Client: What is the target, and where does the binder sit on it?

Consultant: It is a PepSY domain-containing protein from Nitratireductor. The site spans an exposed strand, neighboring loops and a little helix. Every structure and binding outcome discussed here comes from computational prediction, not measurement.

Client: The target sequence is: MLRKAFSTSHLALLAMALPAIAQSTDPAWLDQVAQEIAAAEQCEVGYFIKVREYELGGRRVYEARVQCVDGRQFDASRAEPDPTFSFAACEVRVC

The starting binder is: GSKEEFYIFGRDKNGNPYLEIKADDEGYIVVKVKNEKYKELAKKVVEKVAEEYGAYPELGEELEVYSKYSPEEVAIRIQEEVYKEVEKEN

This is the structural model for those sequences.
């Protein structure tokens, strides 16, 4: 009996290897977000959502929405060469 | 509207990852459990949220969900529900 999914699994594995390896691992820069938001907003991070990293106009951009333990949310962003994150509070109706 | 994907990362209070969710705008969601003590919790949450949204779970070695119309909301709800239980233990 011949296996039929041979080519499908091969292609899926290759596609995931290229973009996923670079972007899917829990990124270390989230540690910086956690440290800075604790100092700036007294937010203890519960989890990170909509985490993205990309190039814009030759600059590396880091974005995450932060869910705080106390229920607040913030949009965190940093664009190189800026060394630190900016935080904007998310109101329920705005975000 | 192009092919977009996003990630959700759950870390415990010690900073150790316990959950990673990848979702794309085509409706595919992959839930990766990073701390084995939460594997059964994550399975239950995926089933519960998938039923709530009419999404299609596949709970094999990887926890997968297909939601054609609500992949972002499903992914966020899975993280939120897991977080509620993780927080009780911490």
């Amino acid at each position: 009996m011949l296996r039929k999914a041979f080519s499908t699994s091969h292609l899926a594995l290759l596609a995931m290897a290229l973009p996923a390896i670079a972007q899917s691992t829990d990124p270390a820069w989230l540690d910086q977000v956690a440290q800075e938001i604790a100092a700036a907003e007294q937010c203890e991070v519960g989890y990170f959502i909509k985490v993205r990293e990309y190039e814009l106009g030759g600059r590396r951009v880091y974005e995450a929405r932060v869910q705080c333990v106390d229920g607040r949310q913030f949009d965190a962003s940093r664009a190189e060469p800026d060394p630190t994150f900016s935080f904007a509070a998310c109101e329920v109706r705005v975000c | 509207g192009s092919k977009e994907e996003f990630y959700i990362f759950g870390r415990d209070k010690n900073g150790n990852p316990y959950l990673e969710i990848k979702a794309d705008d085509e409706g595919y969601i992959v839930v990766k459990v990073k701390n084995e003590k939460y594997k059964e919790l994550a399975k239950k949450v995926v089933e519960k949220v998938a039923e709530e949204y009419g999404a299609y779970p596949e709970l094999g070695e990887e926890l997968e969900v297909y939601s054609k119309y609500s992949p972002e909301e499903v992914a966020i709800r899975i993280q939120e529900e897991v977080y509620k239980e993780v927080e009780k233990e911490n």

What happens with aspartate in place of Glu20, on the binder's second strand?

Consultant: That variant is predicted to bind more weakly. Glu20 only grazes the target's Ser24, Thr25 and Asp26, yet shortening it leaves no reliable placement for the binder. Such light contacts do not explain the loss.

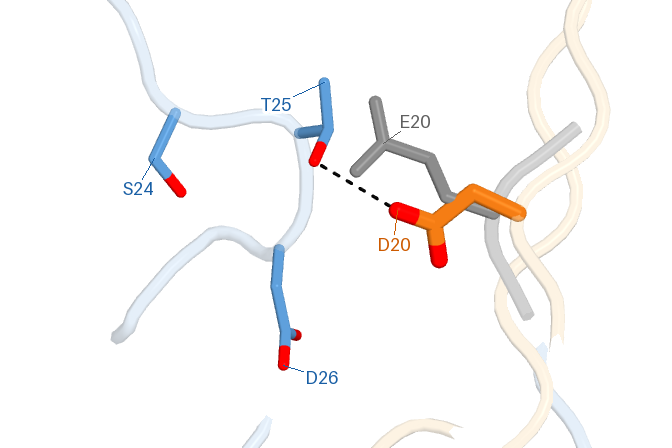
Aspartate in place of Glu20 near the target's Ser24, Thr25 and Asp26, with the old side chain gray, the new one orange and target residues blue. Dashes in these pictures mark polar contacts in a single prediction; the text follows the consensus of the predictions, so the two can differ.

Client: What about methionine in place of Arg11, on the first strand?

Consultant: The predicted effect is negative. Arg11 forms salt bridges with the target's Asp26 and Asp31, hydrogen-bonds to the Pro27 backbone and rests against Leu30. Methionine is long but uncharged, so losing the charge pairing is a likely reason its complex is uncertain.

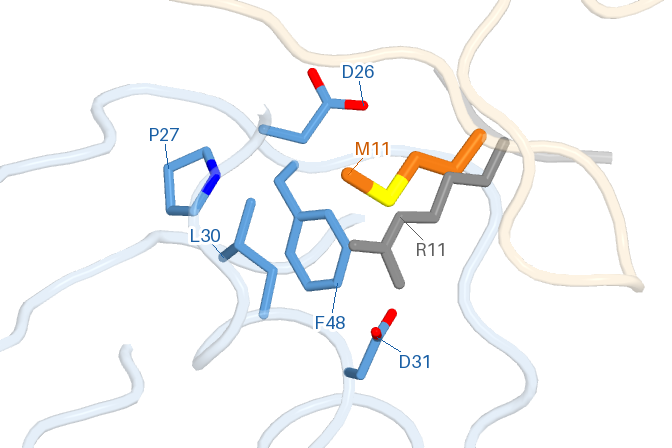
Methionine in place of Arg11, with the target's Asp26, Leu30 and Asp31.

Client: And glutamine in place of Glu87, on the second helix?

Consultant: It is predicted to be tolerated, with no real change. Either side chain just brushes the target's Val69, so the charge seems unimportant. The starting binder remains the best design so far.

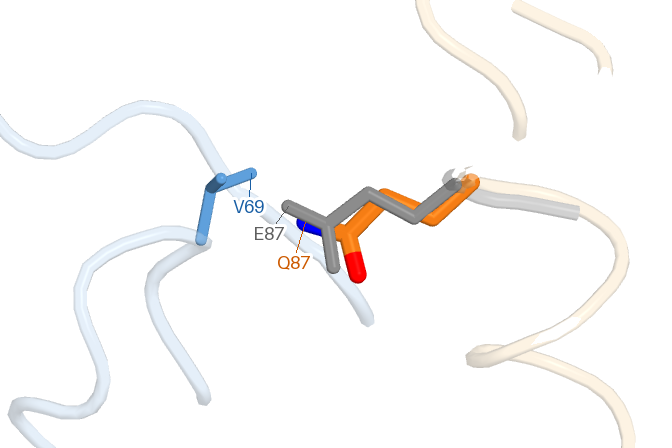
Glutamine in place of Glu87, with the target's Val69.

Client: Suppose it has histidine in place of Tyr7, aspartate in place of Arg11 and phenylalanine in place of Glu20.

Consultant: Together they are predicted to be severely damaging, and no dependable arrangement emerges. Tyr7 pairs through its backbone with the target's Lys50 and Val51, which histidine could also do in principle. Aspartate brings negative charge toward the target's Asp26 and Asp31, making repulsion plausible, though no replacement is isolated.

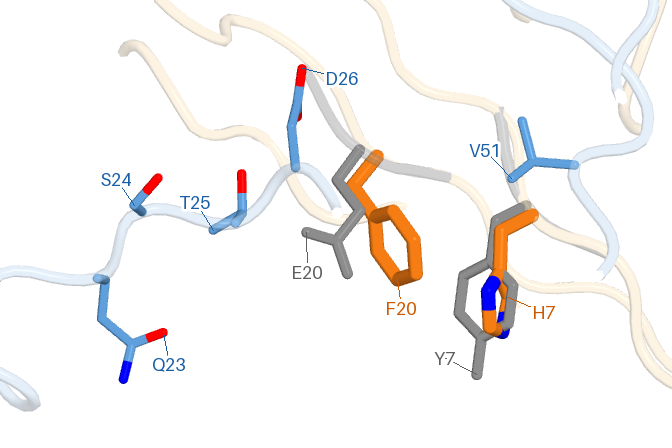
Histidine in place of Tyr7 and phenylalanine in place of Glu20, with the target's Ser24, Thr25, Asp26 and Val51.

Client: How about histidine in place of Arg11, with phenylalanine in place of Gln79?

Consultant: This pair is predicted to bind more weakly, and its position on the target is unclear. Histidine is shorter than arginine and mostly neutral, a poor substitute in salt bridges. Gln79, on the second helix, lies against the target's Tyr47, and a rigid ring there could also contribute.

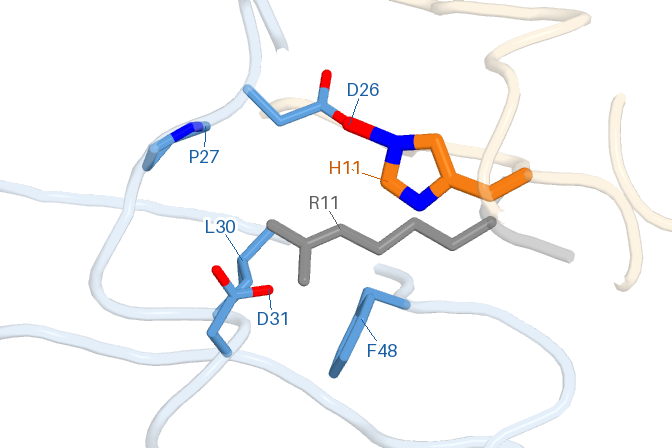
Histidine in place of Arg11, with the target's Asp26, Leu30 and Asp31.

Client: What does glutamate in place of Tyr83, on that same helix, do?

Consultant: Its predicted effect is negative. The tyrosine ring covers the target's Gly46 and Tyr47, whereas the variant has no trustworthy docking position. A flat, largely nonpolar patch probably suits a ring better than a charged carboxylate.

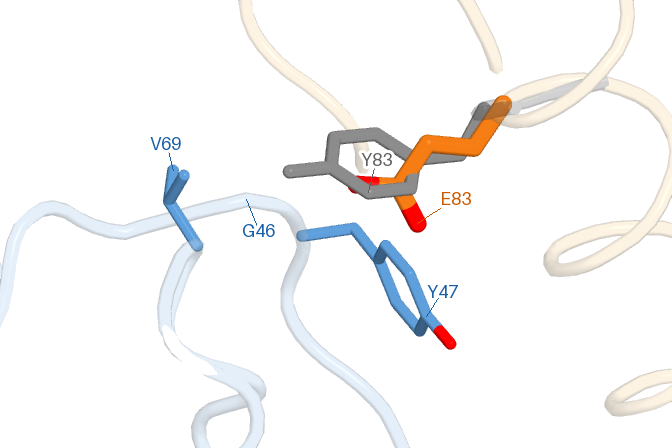
Glutamate in place of Tyr83, laid onto the earlier design's pose, with the target's Gly46, Tyr47 and Val69.

Client: And tyrosine in place of Glu20?

Consultant: Weaker binding is predicted, without a settled complex. Both a shorter acid and a large ring thus fare worse than glutamate beside the target's Ser24 to Asp26, for reasons the contacts leave open.

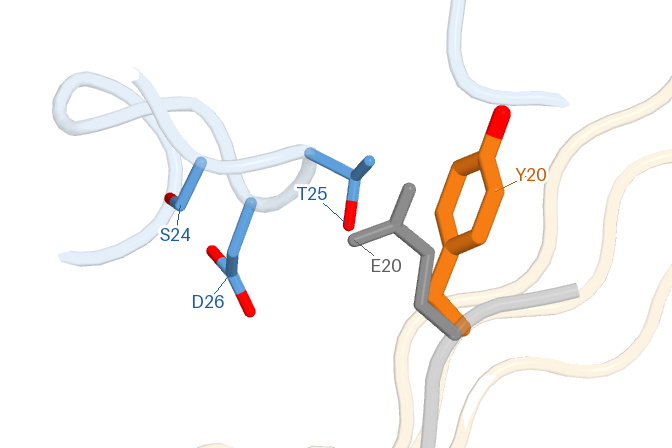
Tyrosine in place of Glu20, with the target's Ser24, Thr25 and Asp26.

Client: What about alanine in place of Ile8, on the first strand?

Consultant: This variant is predicted to bind more tightly and becomes the best design so far. Alanine still touches the target's Ile49, and the binder's Phe6 now reaches that residue too, although the salt bridge from binder Glu72 to target Lys50 disappears. Removing a branched side chain may let the surfaces nest better.

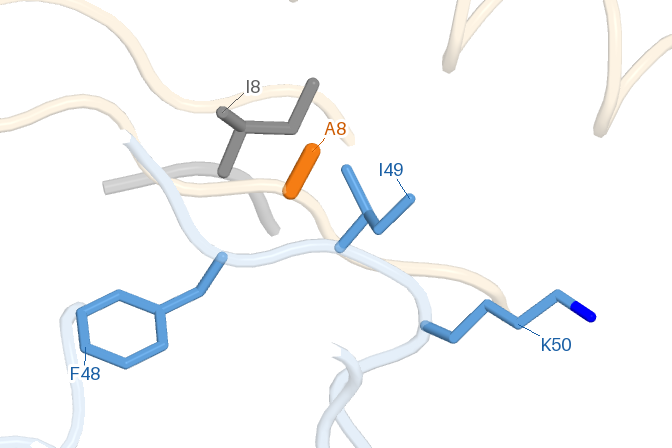
Alanine in place of Ile8, with the target's Phe48, Ile49 and Lys50.

Client: Keeping Ala8, what about valine in place of Phe6, asparagine in place of Glu20 and arginine in place of Glu62?

Consultant: The predicted effect is strongly negative, and the binder cannot be placed with confidence. Valine has less reach than Phe6, which lies on the target's Ile49 and Lys50. Asparagine may not preserve the hydrogen bond Glu20 now makes to the target's Thr25. Glu62, in a loop, has no lasting contact. The blame cannot be apportioned.

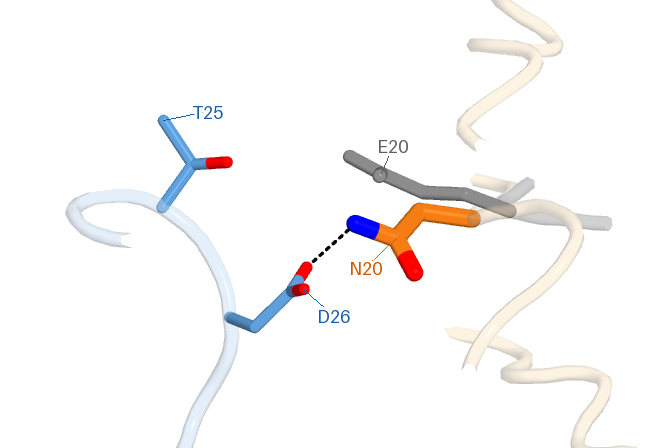
Asparagine in place of Glu20, with the target's Thr25 and Asp26.

Client: And serine in place of Arg11?

Consultant: It is predicted to bind much more weakly, with no convincing pose. Serine has neither the length nor the charge to bridge to the target's Asp26 and Asp31. Like methionine, it suggests that this acidic patch needs a positive partner.

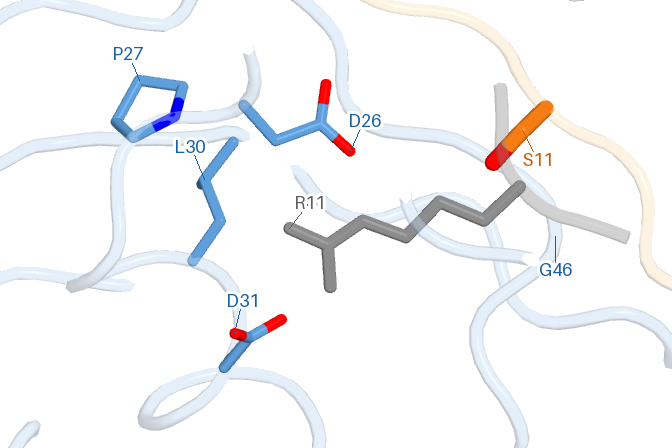
Serine in place of Arg11, with the target's Asp26, Leu30 and Asp31.

Client: What about methionine in place of Phe9, with tyrosine in place of Arg11?

Consultant: The combination is predicted to be highly damaging, leaving the complex unresolved. Phe9, on the first strand, nestles among the target's Thr25, Asp26, Pro27, Leu30 and Val51 while its backbone pairs with Phe48. Methionine gives up that ring and tyrosine gives up the salt bridges, so either could be responsible.

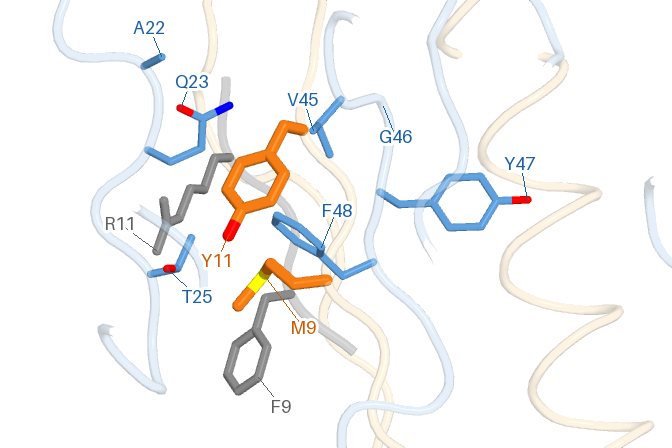
Tyrosine in place of Arg11 and methionine in place of Phe9, with the target's Thr25, Gly46, Tyr47 and Phe48.

Client: How does arginine in place of Lys32, with phenylalanine in place of Tyr83, fare?

Consultant: The pair is predicted to be advantageous, giving a new best design so far. On the third strand, Arg32 skims the target's Gln23 and Thr25, where lysine had no steady partner. Phe83 still covers the target's Gly46 and Tyr47 and adds Val69, perhaps because a ring without a hydroxyl suits that nonpolar surface. Arg11 also gains a backbone hydrogen bond with the target's Gly46 and packing against Phe48. Neither replacement can be credited alone.

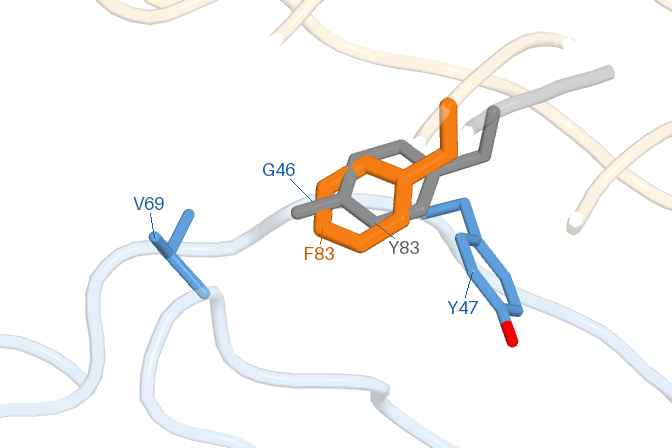
Phenylalanine in place of Tyr83, with the target's Gly46, Tyr47 and Val69.

Client: Building on that, what about lysine in place of Tyr7, aspartate in place of Glu61 and methionine in place of Gln79?

Consultant: Tighter binding is predicted, so all three carry forward in the best design so far. The binder shifts position. Where Tyr7 was pairing its backbone with the target's Lys50 only, Lys7 also pairs with Val51 and packs against it. Met79 keeps the contact with the target's Tyr47, and its less polar side chain may suit that ring. Loop position 61 has no stable contact either way. Their separate contributions are unknown.

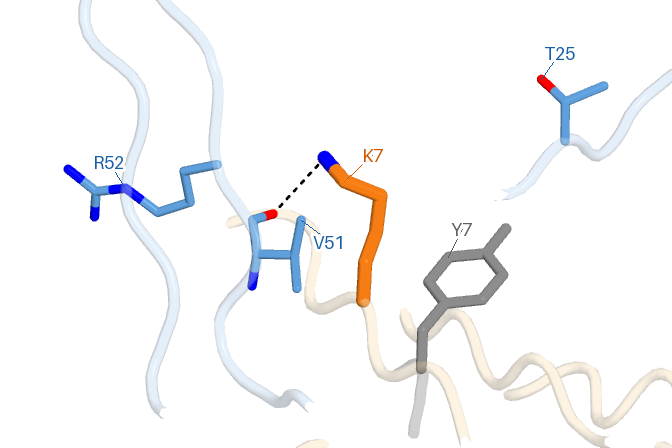
Lysine in place of Tyr7, with the target's Thr25, Val51 and Arg52.

Client: And tryptophan in place of Phe9?

Consultant: That is predicted to be tolerated but no better, so Phe9 stays. Tryptophan keeps the backbone pairing with the target's Phe48 and the packing on Asp26, Pro27 and Val51. It loses the target's Leu30, and binder Glu87 slips off target Val69. The site apparently accepts a larger ring without rewarding it.

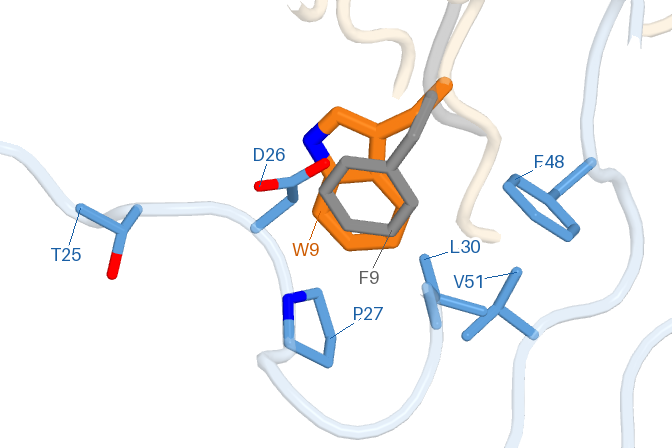
Tryptophan in place of Phe9, with the target's Asp26, Pro27, Leu30, Phe48 and Val51.

Client: What about phenylalanine in place of Lys22, arginine in place of Ile76 and leucine in place of Phe83?

Consultant: This variant is predicted to bind far more weakly. Position 22, on the second strand, loses its faint touch with the target's Gln23. On the second helix, Arg76 scarcely meets the target's Ile49, against which isoleucine packed, and Leu83 keeps Gly46 and Tyr47 but misses Val69. The binder moves, gaining a hydrogen bond from its Tyr18 to the target's Gly46 backbone but bringing its Glu20 near the like-charged target Asp26. Poorer nonpolar packing and repulsion may both contribute.

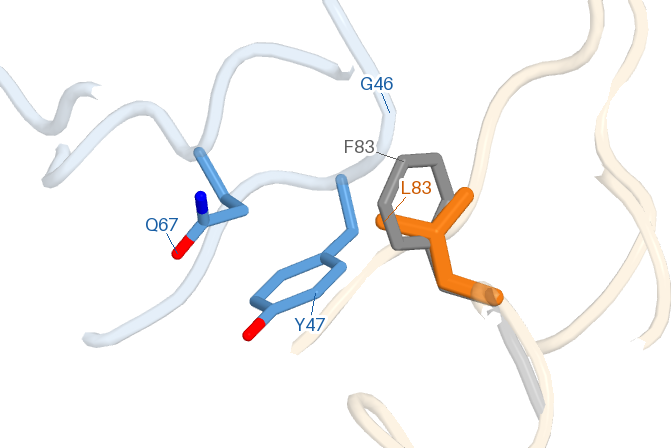
Leucine in place of Phe83, with the old binder laid onto the new pose and the target's Gly46, Tyr47 and Gln67.

Client: And arginine in place of Glu62, with lysine in place of Glu72?

Consultant: The predicted effect is neutral, and neither is kept. Position 62 still has no steady contact. Glu72, on the second helix, bridges to the target's Lys50 again in the best design so far, and lysine breaks that link. As the binder shifts, its Ile76 and Glu87 leave the target's Ile49 and Val69, while its Pro17 packs on target Asp26 and its Lys34 forms a salt bridge there. These gains may offset the losses.

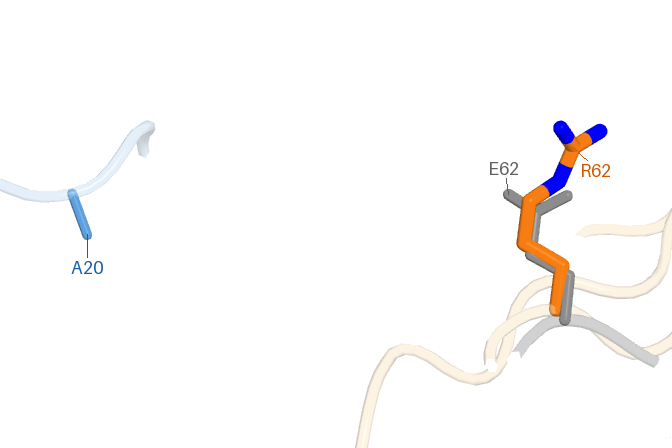
Arginine in place of Glu62, with the target's Ala20.

Client: Which design comes out best overall?

Consultant: The one carrying Lys7, Ala8, Arg32, Asp61, Met79 and Phe83. It is predicted to bind much more tightly than the start, with a confidently modelled interface.

Its sequence is: GSKEEFKAFGRDKNGNPYLEIKADDEGYIVVRVKNEKYKELAKKVVEKVAEEYGAYPELGDELEVYSKYSPEEVAIRIMEEVFKEVEKEN

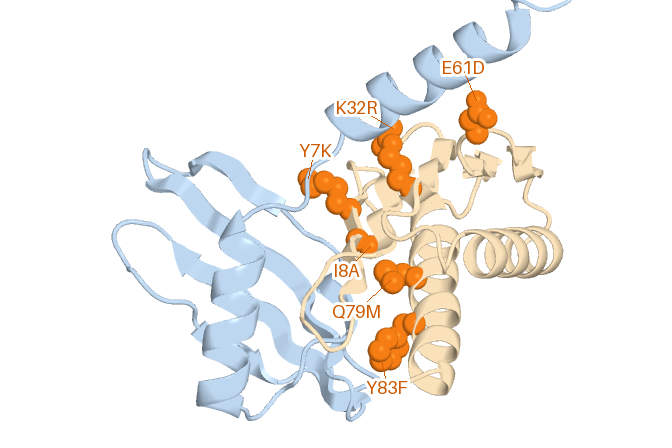
The final complex, with the target pale blue, the binder pale orange and side chains that differ from the start as orange spheres.

Client: What does this target want from a binder?

Consultant: The predictions favor a binder strand whose backbone, at positions 7, 9 and 11, pairs with the target between Gly46 and Val51. Along it they favor arginine at 11 for the target's Asp26 and Asp31, an aromatic ring at 9 against Pro27 and Val51, and a small residue at 8, with Phe6 sharing the target's Ile49.

On the second helix they favor nonpolar packing: Ile76 on the target's Ile49, Met79 on Tyr47, and Phe83 across Gly46, Tyr47 and Val69, though support for these comes from combined replacements. Binder Glu4 and Glu72 add salt bridges to the target's Arg52 and Lys50, but the latter seems dispensable, as does the charge at binder position 87.

They disfavor giving up the positive charge at binder position 11, putting an acid at 83, and exchanging Glu20 for aspartate or tyrosine, however light its contacts look.